Scientist: The target is an FHA domain-containing protein from an Acidobacteriota bacterium.

Target sequence: MIIVCPSCSGRFYYDENRFQGRAAKRLGCPNCVHEFDILNPHQPAPIVPSGLDPLKFNRYVLLTISGVPMEPFVIQQAFVLIGRSEGEIITHDPQCSRRHAHVHLEQDGSVWLEDLGSTNGTLLKGQPIKEKSRLENNSEFACGQTRFQLMIHPIARSRKST

Starting minibinder: NIIDEVFRELAEANPEVAAILREAFERHLRYPLRRGGKGLERFLRKFAEMLRRVVEKIRAGEFDEDDLDIFMPIPLEELQ

The two are predicted to dock like this:
């Protein structure tokens, strides 16, 4: 693709195959060395969680609450607190601790679950987790009586199968 | 000079990446605005900053091949 430097207006070639399913890339102008971001012309602009590098994060993550007719919670930050009355996700569930669990998004696109010493524990596959545990797409976990399902929507990378 | 120093540090951290980025550096030097004077000095300083960030990522174990893309645009005159 032909790119235009926003600083010097110079025109340069960049191989679109180098996106490898990423939504954006950071480039340096060959003329003036100005650094700028370009969007993948073949990808919709993803929602990138705060605290992660938008140039390297190639997924977006949703949490749904089972049995509650709510819109999915789009994770927009690397650390999300789930609690009865505190955090980005507030359950209002008497069986949920005030500060119950964290959901962590890592730069590599992995998602992790951590119990914060909750009274009833954080259940993954029906078992209380004792340490930070990796979640997969469609993983279900519970905080009190509130059940969550994780959805990971990957952006495909055509060449990464090394 | 500062470029040579950073390339030595890069080669110590990852000689394969150093070779790739040496080739990119030479390609960028052929672009007209880098010839002499303050234009060349500004280019060398900024390029060294970009290289040093790669060295730091390699040393921290955070290096990704995507970190090379900042160097990958080429002048249209170089297309065949």
């Amino acid at each position: 693709m032909i790119i235009v430097c926003p600083s010097c207006s110079g025109r340069f070639y960049y191989d679109e195959n180098r996106f490898q399913g990423r939504a954006a890339k950071r480039l340096g102008c060959p003329n003036c060395v100005h650094e700028f971001d370009i969007l993948n012309p073949h990808q919709p602009a993803p929602i990138v969680p705060s605290g992660l590098d938008p140039l390297k994060f190639n997924r977006y993550v949703l949490l749904t609450i089972s049995g509650v007719p709510m819109e999915p919670f789009v994770i927009q930050q690397a650390f999300v607190l789930i609690g009865r009355s505190e955090g980005e996700i507030i359950t209002h569930d008497p069986q949920c601790s005030r500060r119950h669990a964290h959901v962590h998004l890592e730069q590599d696109g992995s998602v992790w679950l951590e119990d914060l010493g909750s009274t009833n524990g954080t259940l993954l596959k029906g078992q209380p987790i004792k340490e930070k545990s990796r979640l997969e797409n469609n993983s279900e976990f519970a905080c009190g009586q509130t059940r969550f399902q994780l959805m990971i929507h990957p952006i495909a990378r055509s060449r990464k199968s090394t | 000079n500062i470029i040579d120093e950073v390339f030595r540090e890069l080669a110590e951290a990852n000689p394969e990446v150093a070779a790739i980025l040496r080739e990119a550096f030479e390609r960028h030097l052929r672009y007209p605005l880098r010839r002499g004077g303050k234009g060349l000095e500004r280019f060398l300083r900024k390029f060294a900053e970009m290289l040093r960030r790669v060295v730091e990522k390699i040393r921290a174990g955070e290096f990704d091949e995507d970190d090379l893309d900042i160097f990958m645009p080429i002048p249209l005159e170089e297309l065949q």

Colleague: All the structures and outcomes here are computed predictions, untested by experiment.

Scientist: Would the binder mutations p.Arg34Gln, p.Glu65Arg and p.Asp69Asn hurt how it sticks to the target?

Colleague: Yes, they're predicted to hurt, so the start remains our baseline. They remove a positive charge from helix 2 and acidic side chains from the binder's loop. Neither design has a reliable pose, so contacts can't explain the drop.

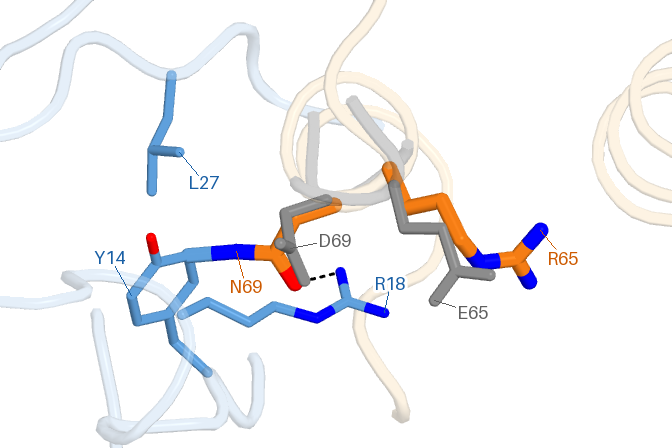
Binder p.Asp69Asn and p.Glu65Arg near target Tyr14, Arg18 and Leu27, with the old binder overlaid on the new pose, old side chains gray, new ones orange and target residues blue. Only one of the repeated predictions is pictured each time, with dashes for its possible hydrogen bonds; the text goes by what most predictions agree on, which may be fewer bonds.

Scientist: So if I introduce p.Arg34Ile, p.Asp69Glu and p.Ile74Phe, does binding go down?

Colleague: Yes, predicted binding drops, and the baseline stays. Helix 2 trades a charge for a hydrophobic group, and both loop side chains grow. The binder's placement is still too uncertain to say why that fares worse.

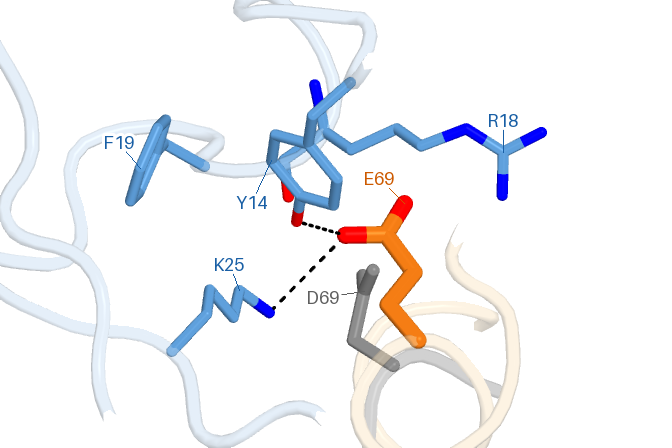
Binder p.Asp69Glu near target Tyr14, Arg18 and Lys25, with the old binder overlaid on the new pose.

Scientist: Where does a variant with p.Leu33Asp, p.Asp66Glu and p.Pro75Lys land relative to the baseline?

Colleague: On par in the predictions, so it isn't kept. Helix 2 gains an acid, while the loop gets a longer acid and a flexible lysine in place of proline. No dependable pose emerges.

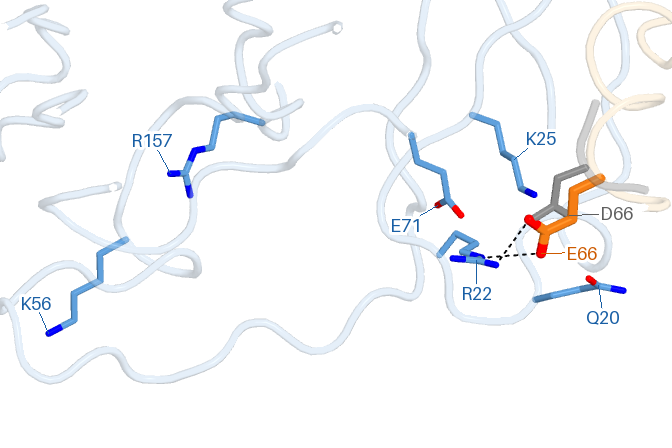
Binder p.Asp66Glu with target Gln20, Arg22 and Lys25.

Scientist: Do p.Asp66Asn, p.Asp67Pro and p.Met72Leu make the association less stable?

Colleague: Yes, it's modelled as less stable, so we keep the start. The loop loses negative charge and gains a rigid proline, but with no settled pose, I can't point to a cause.

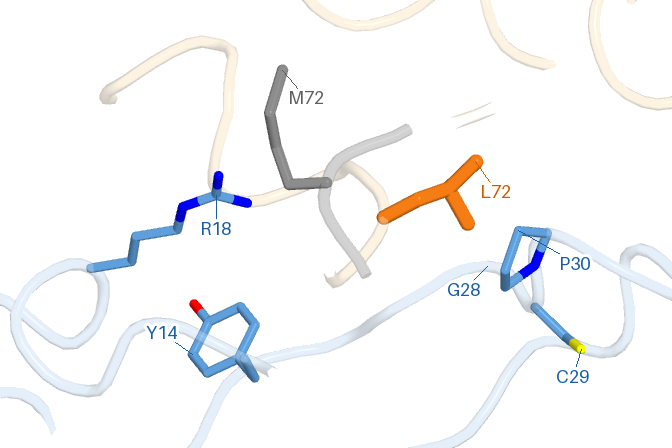
Binder p.Met72Leu with target Tyr14, Arg18 and Pro30.

Scientist: Does combining p.Pro32Lys, p.Phe43Trp and p.Asp66Phe enhance binding?

Colleague: Yes, predicted binding improves greatly, and this becomes the baseline. The binder now has a defined pose. Its Lys32, in helix 2, hydrogen-bonds to the backbone of target Asn31. Its Trp43, in helix 3, hydrogen-bonds to the target backbone at Pro30 and Asn31 and rests against target Val33. In the loop, Phe66 lies against target Gln20, Arg22 and Lys25.

Tryptophan has a ring NH that phenylalanine lacks, and an aromatic ring can cover the carbon stems of long polar side chains. Both may help, though no mutation can be credited alone.

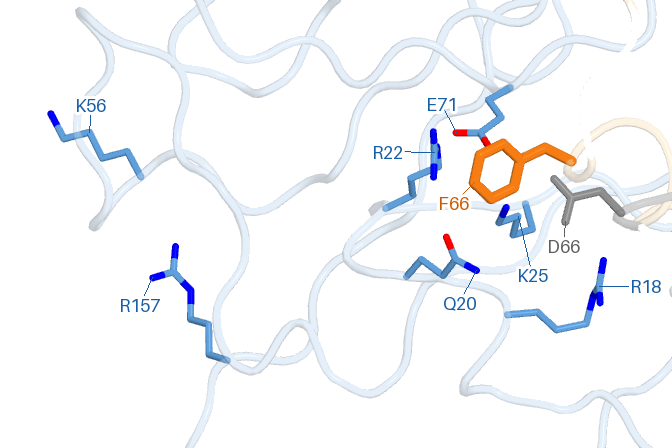
Binder p.Asp66Phe with target Arg18, Gln20, Arg22 and Lys25.

Scientist: If a variant with p.Arg35Glu, p.Glu65Asp and p.Phe66Met were built, would it beat that baseline?

Colleague: Probably not; they're predicted to be even, so the baseline stands. Binder position 35, in helix 2, only grazes target Asn31 with either charge. Shortening binder Glu65 loses its hydrogen bond to target Gln20, leaving a faint contact with Arg18. Of the phenylalanine's target partners, Met66 keeps only Arg22. Those lost contacts seem dispensable in this combination.

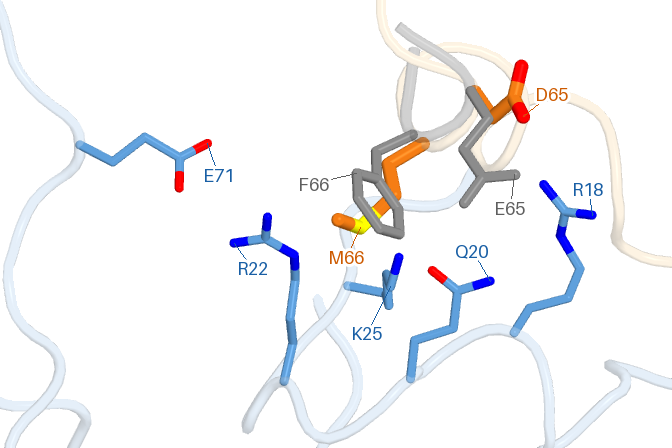
Binder p.Phe66Met and p.Glu65Asp with target Arg18, Gln20, Arg22 and Lys25.

Scientist: Would p.Met50Ile, p.Lys57Arg and p.Ile74Val hurt the binder's grip?

Colleague: Yes, they're expected to hurt, and aren't kept. In helix 3, position 50 shifts from target Val33 to Glu35, and position 57 loosens against target Pro69. Binder Val74 keeps the backbone hydrogen bond to target Tyr13 but loses isoleucine's packing there. Poorer hydrophobic contact may outweigh binder Asp69's new packing against target Tyr14.

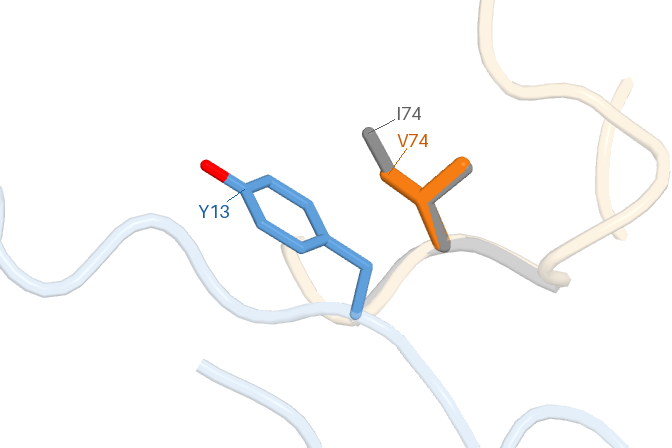
Binder p.Ile74Val with target Tyr13.

Scientist: If I introduce p.Trp43Gln, p.Asp67Ile and p.Ile74Leu this round, does binding go down?

Colleague: Yes, predicted binding drops sharply, so the baseline stays. Binder Gln43 still hydrogen-bonds to target Pro30 but loses Asn31 and Val33, plausibly for lack of tryptophan's broad ring. Binder Phe66 also leaves target Gln20, and binder Ile70 leaves target Leu27 and Glu35. Leu74 preserves the contacts with target Tyr13, Ile67 reaches target Pro69, and binder Lys32 gains a hydrogen bond to target Asn31, apparently without compensating.

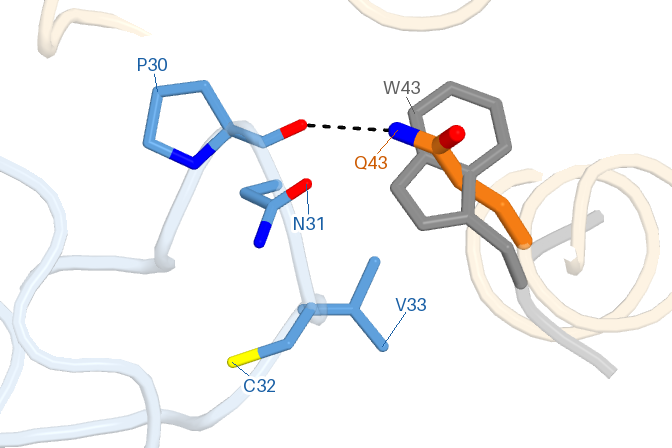
Binder p.Trp43Gln with target Pro30, Asn31 and Val33.

Scientist: Where do p.Phe47Leu, p.Met50Phe and p.Ile70Val put us relative to the baseline?

Colleague: Far below it in the predictions, so they're dropped. In the baseline, binder Met50 rests on target Val33, which Phe47 only brushes. Binder Ile70 lies against target Leu27 and Glu35 and shares a backbone hydrogen bond with Gly28. The variant has no reliable pose; perhaps a rigid ring at 50 or a shorter side chain at 70 fits poorly.

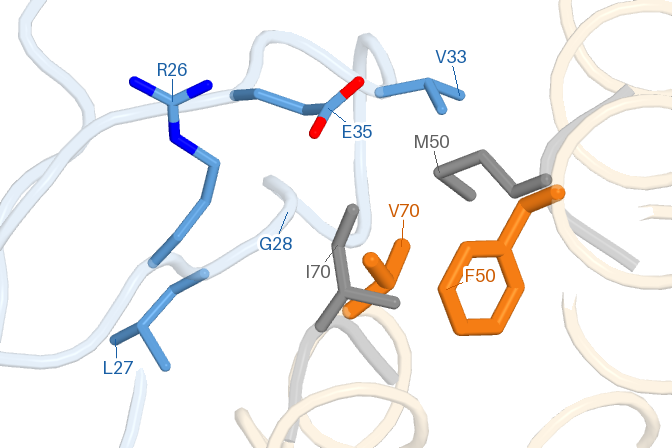
Binder p.Ile70Val and p.Met50Phe with target Leu27, Gly28, Val33 and Glu35.

Scientist: Do p.Tyr31Lys, p.Ile74Val and p.Leu79Tyr destabilize the association?

Colleague: Yes, it's modelled as far less stable, and the baseline holds. Binder Tyr31, in helix 2, normally covers target Phe12 and Asn31, while loop residues Ile74 and Leu79 meet target Tyr13. The pose now becomes uncertain, possibly because both aromatic patches are disturbed together.

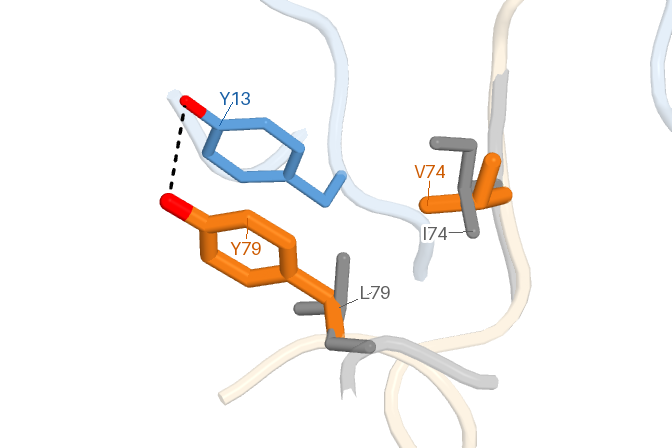
Binder p.Ile74Val and p.Leu79Tyr with target Tyr13.

Scientist: Does the variant with p.Ile70Lys, p.Pro73Ala and p.Ile74Val enhance binding?

Colleague: No, it reduces predicted binding and isn't kept. Binder Lys70 retains the backbone bond to target Gly28 and forms a salt bridge with Glu35, but gives up Leu27. Binder Ala73 keeps target Pro30 while losing Ile3 and Leu27, and Val74 retains the target Tyr13 contacts this time. Binder Trp43 and Phe66 also lose target Asn31 and Gln20, respectively. The salt bridge seems not to repay these losses.

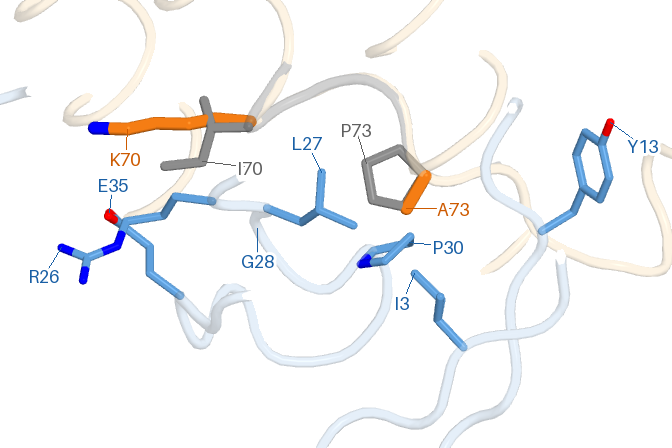
Binder p.Pro73Ala and p.Ile70Lys with target Ile3, Leu27, Pro30 and Glu35.

Scientist: Assuming a variant with p.Asp69Ser, p.Leu76Ser and p.Leu79Thr were built, would it beat the baseline?

Colleague: Probably not; it's predicted to fall far short, so we leave it. Binder Asp69 hydrogen-bonds to target Tyr14 and forms salt bridges with Arg18 and Lys25. Binder Leu76 covers target Arg11, Phe12 and Tyr13, with Leu79 also on that tyrosine. Small polar replacements offer neither the charge nor the hydrophobic surface, which may be why no clear pose survives.

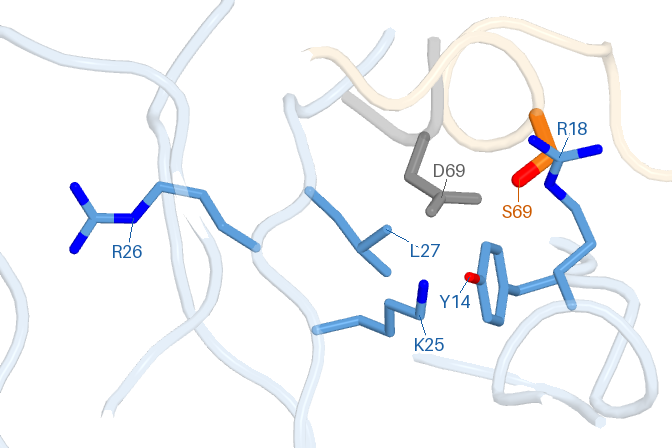
Binder p.Asp69Ser near target Tyr14, Arg18 and Lys25, with the variant overlaid on the earlier pose.

Scientist: Would p.Phe47Tyr, p.Val55Ile and p.Ile70Pro hurt binding?

Colleague: No, they're actually predicted to help, and they join the baseline. In helix 3, position 47 still only brushes target Val33, and 55 makes no lasting contact. Binder Pro70 keeps the backbone bond to target Gly28 without isoleucine's packing, and binder Pro75 leaves target Pro30. The contacts don't explain the gain, though proline might stiffen the loop in a useful shape.

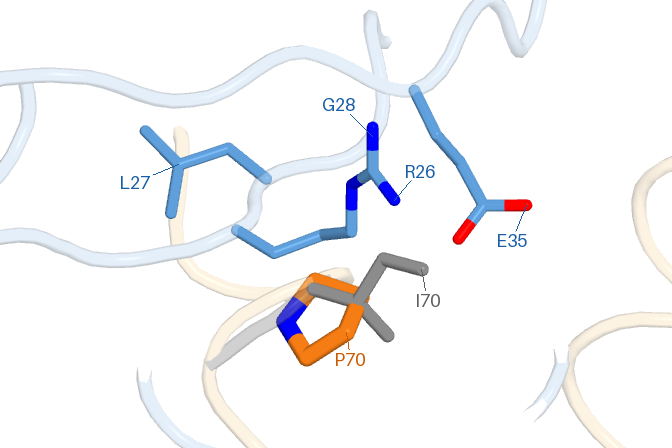
Binder p.Ile70Pro with target Leu27, Gly28 and Glu35.

Scientist: So if I add p.Leu68Asp, p.Met72Glu and p.Pro73Ala, does binding go down?

Colleague: No, predicted binding goes up, giving a new baseline. Where binder Met72 lies against target Tyr14 and Arg18, Glu72 keeps Tyr14 and forms salt bridges with Arg18 and Lys25. Binder Asp64 and Glu65 gain salt bridges to target Arg22 and Arg18, respectively, and Glu65 adds a backbone hydrogen bond to target Lys25.

Matching this basic patch plausibly outweighs the losses. Binder Asp68 gives up a faint contact with target Arg18, and Ala73 again keeps only target Pro30. Binder Trp43, Glu65 and Phe66 also lose contacts with target Cys32, Gln20 and Lys25, respectively.

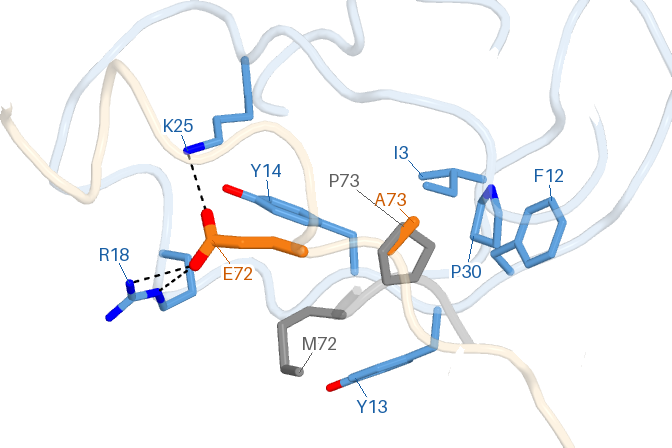
Binder p.Pro73Ala and p.Met72Glu with target Tyr14, Arg18, Lys25 and Pro30.

Scientist: Where does a round with p.Arg53Met, p.Phe66His and p.Asp67Gly land?

Colleague: Below the baseline in predicted binding, so it isn't kept. In helix 3, position 53 trades its salt bridge with target Glu35 for packing against target Gly67 and Pro69. Binder His66 keeps target Gln20 and Lys25 but leaves Arg18 and Arg22. Binder Gly67 makes only glancing contacts, losing aspartate's salt bridge to target Arg22. Binder Glu65 also loses target Arg18 and Lys25, so weaker charge pairing is a plausible cause.

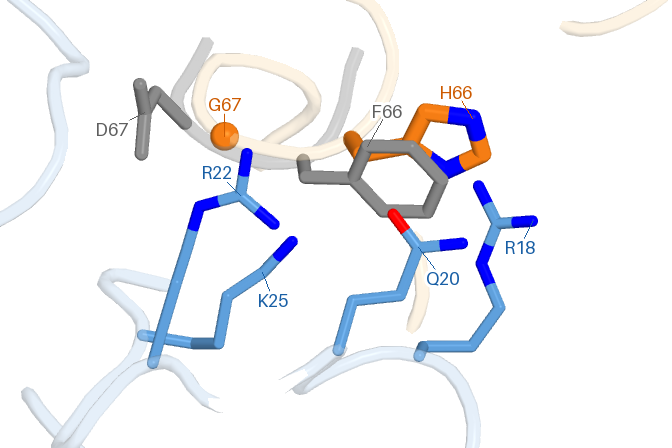
Binder p.Phe66His and p.Asp67Gly near target Arg18, Gln20, Arg22 and Lys25, with the old binder overlaid on the new pose.

Scientist: Which design comes out best overall?

Colleague: The one carrying p.Pro32Lys, p.Phe43Trp, p.Phe47Tyr, p.Val55Ile, p.Asp66Phe, p.Leu68Asp, p.Ile70Pro, p.Met72Glu and p.Pro73Ala. It's predicted to bind far better than the start, with a confidently modelled interface.

Its sequence: NIIDEVFRELAEANPEVAAILREAFERHLRYKLRRGGKGLERWLRKYAEMLRRVIEKIRAGEFDEFDDDPFEAIPLEELQ

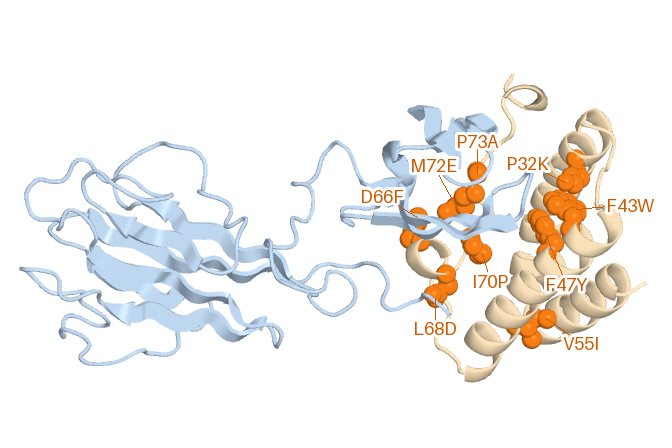
The final complex, with the target pale blue, the binder pale orange and side chains that differ from the start as orange spheres.

Scientist: So what does this target want from a binder?

Colleague: The mutations come in groups, so individual roles are inferred. On the binder's helices, the predictions favor aromatic Tyr31 against target Phe12, and Trp43, with its ring and hydrogen-bond donor, against target Pro30, Asn31 and Val33. Lys32 reaches the target backbone, flexible Met50 covers target Val33, and Arg53 pairs with target Glu35.

In the binder's loop, they favor acids at 64, 65, 67 and 72 facing target Arg18, Arg22 and Lys25, with a hydrophobic side chain at 66. Pro70 and Ile74 supply backbone hydrogen bonds to target Gly28 and Tyr13, and aliphatic Ile74, Leu76 and Leu79 gather around that tyrosine.

They disfavor combinations that strip the loop's acids, replace Tyr31, Trp43 or Met50, or make Leu76 and Leu79 polar. Every variant that alters Ile74 also falls short, so it is best left alone.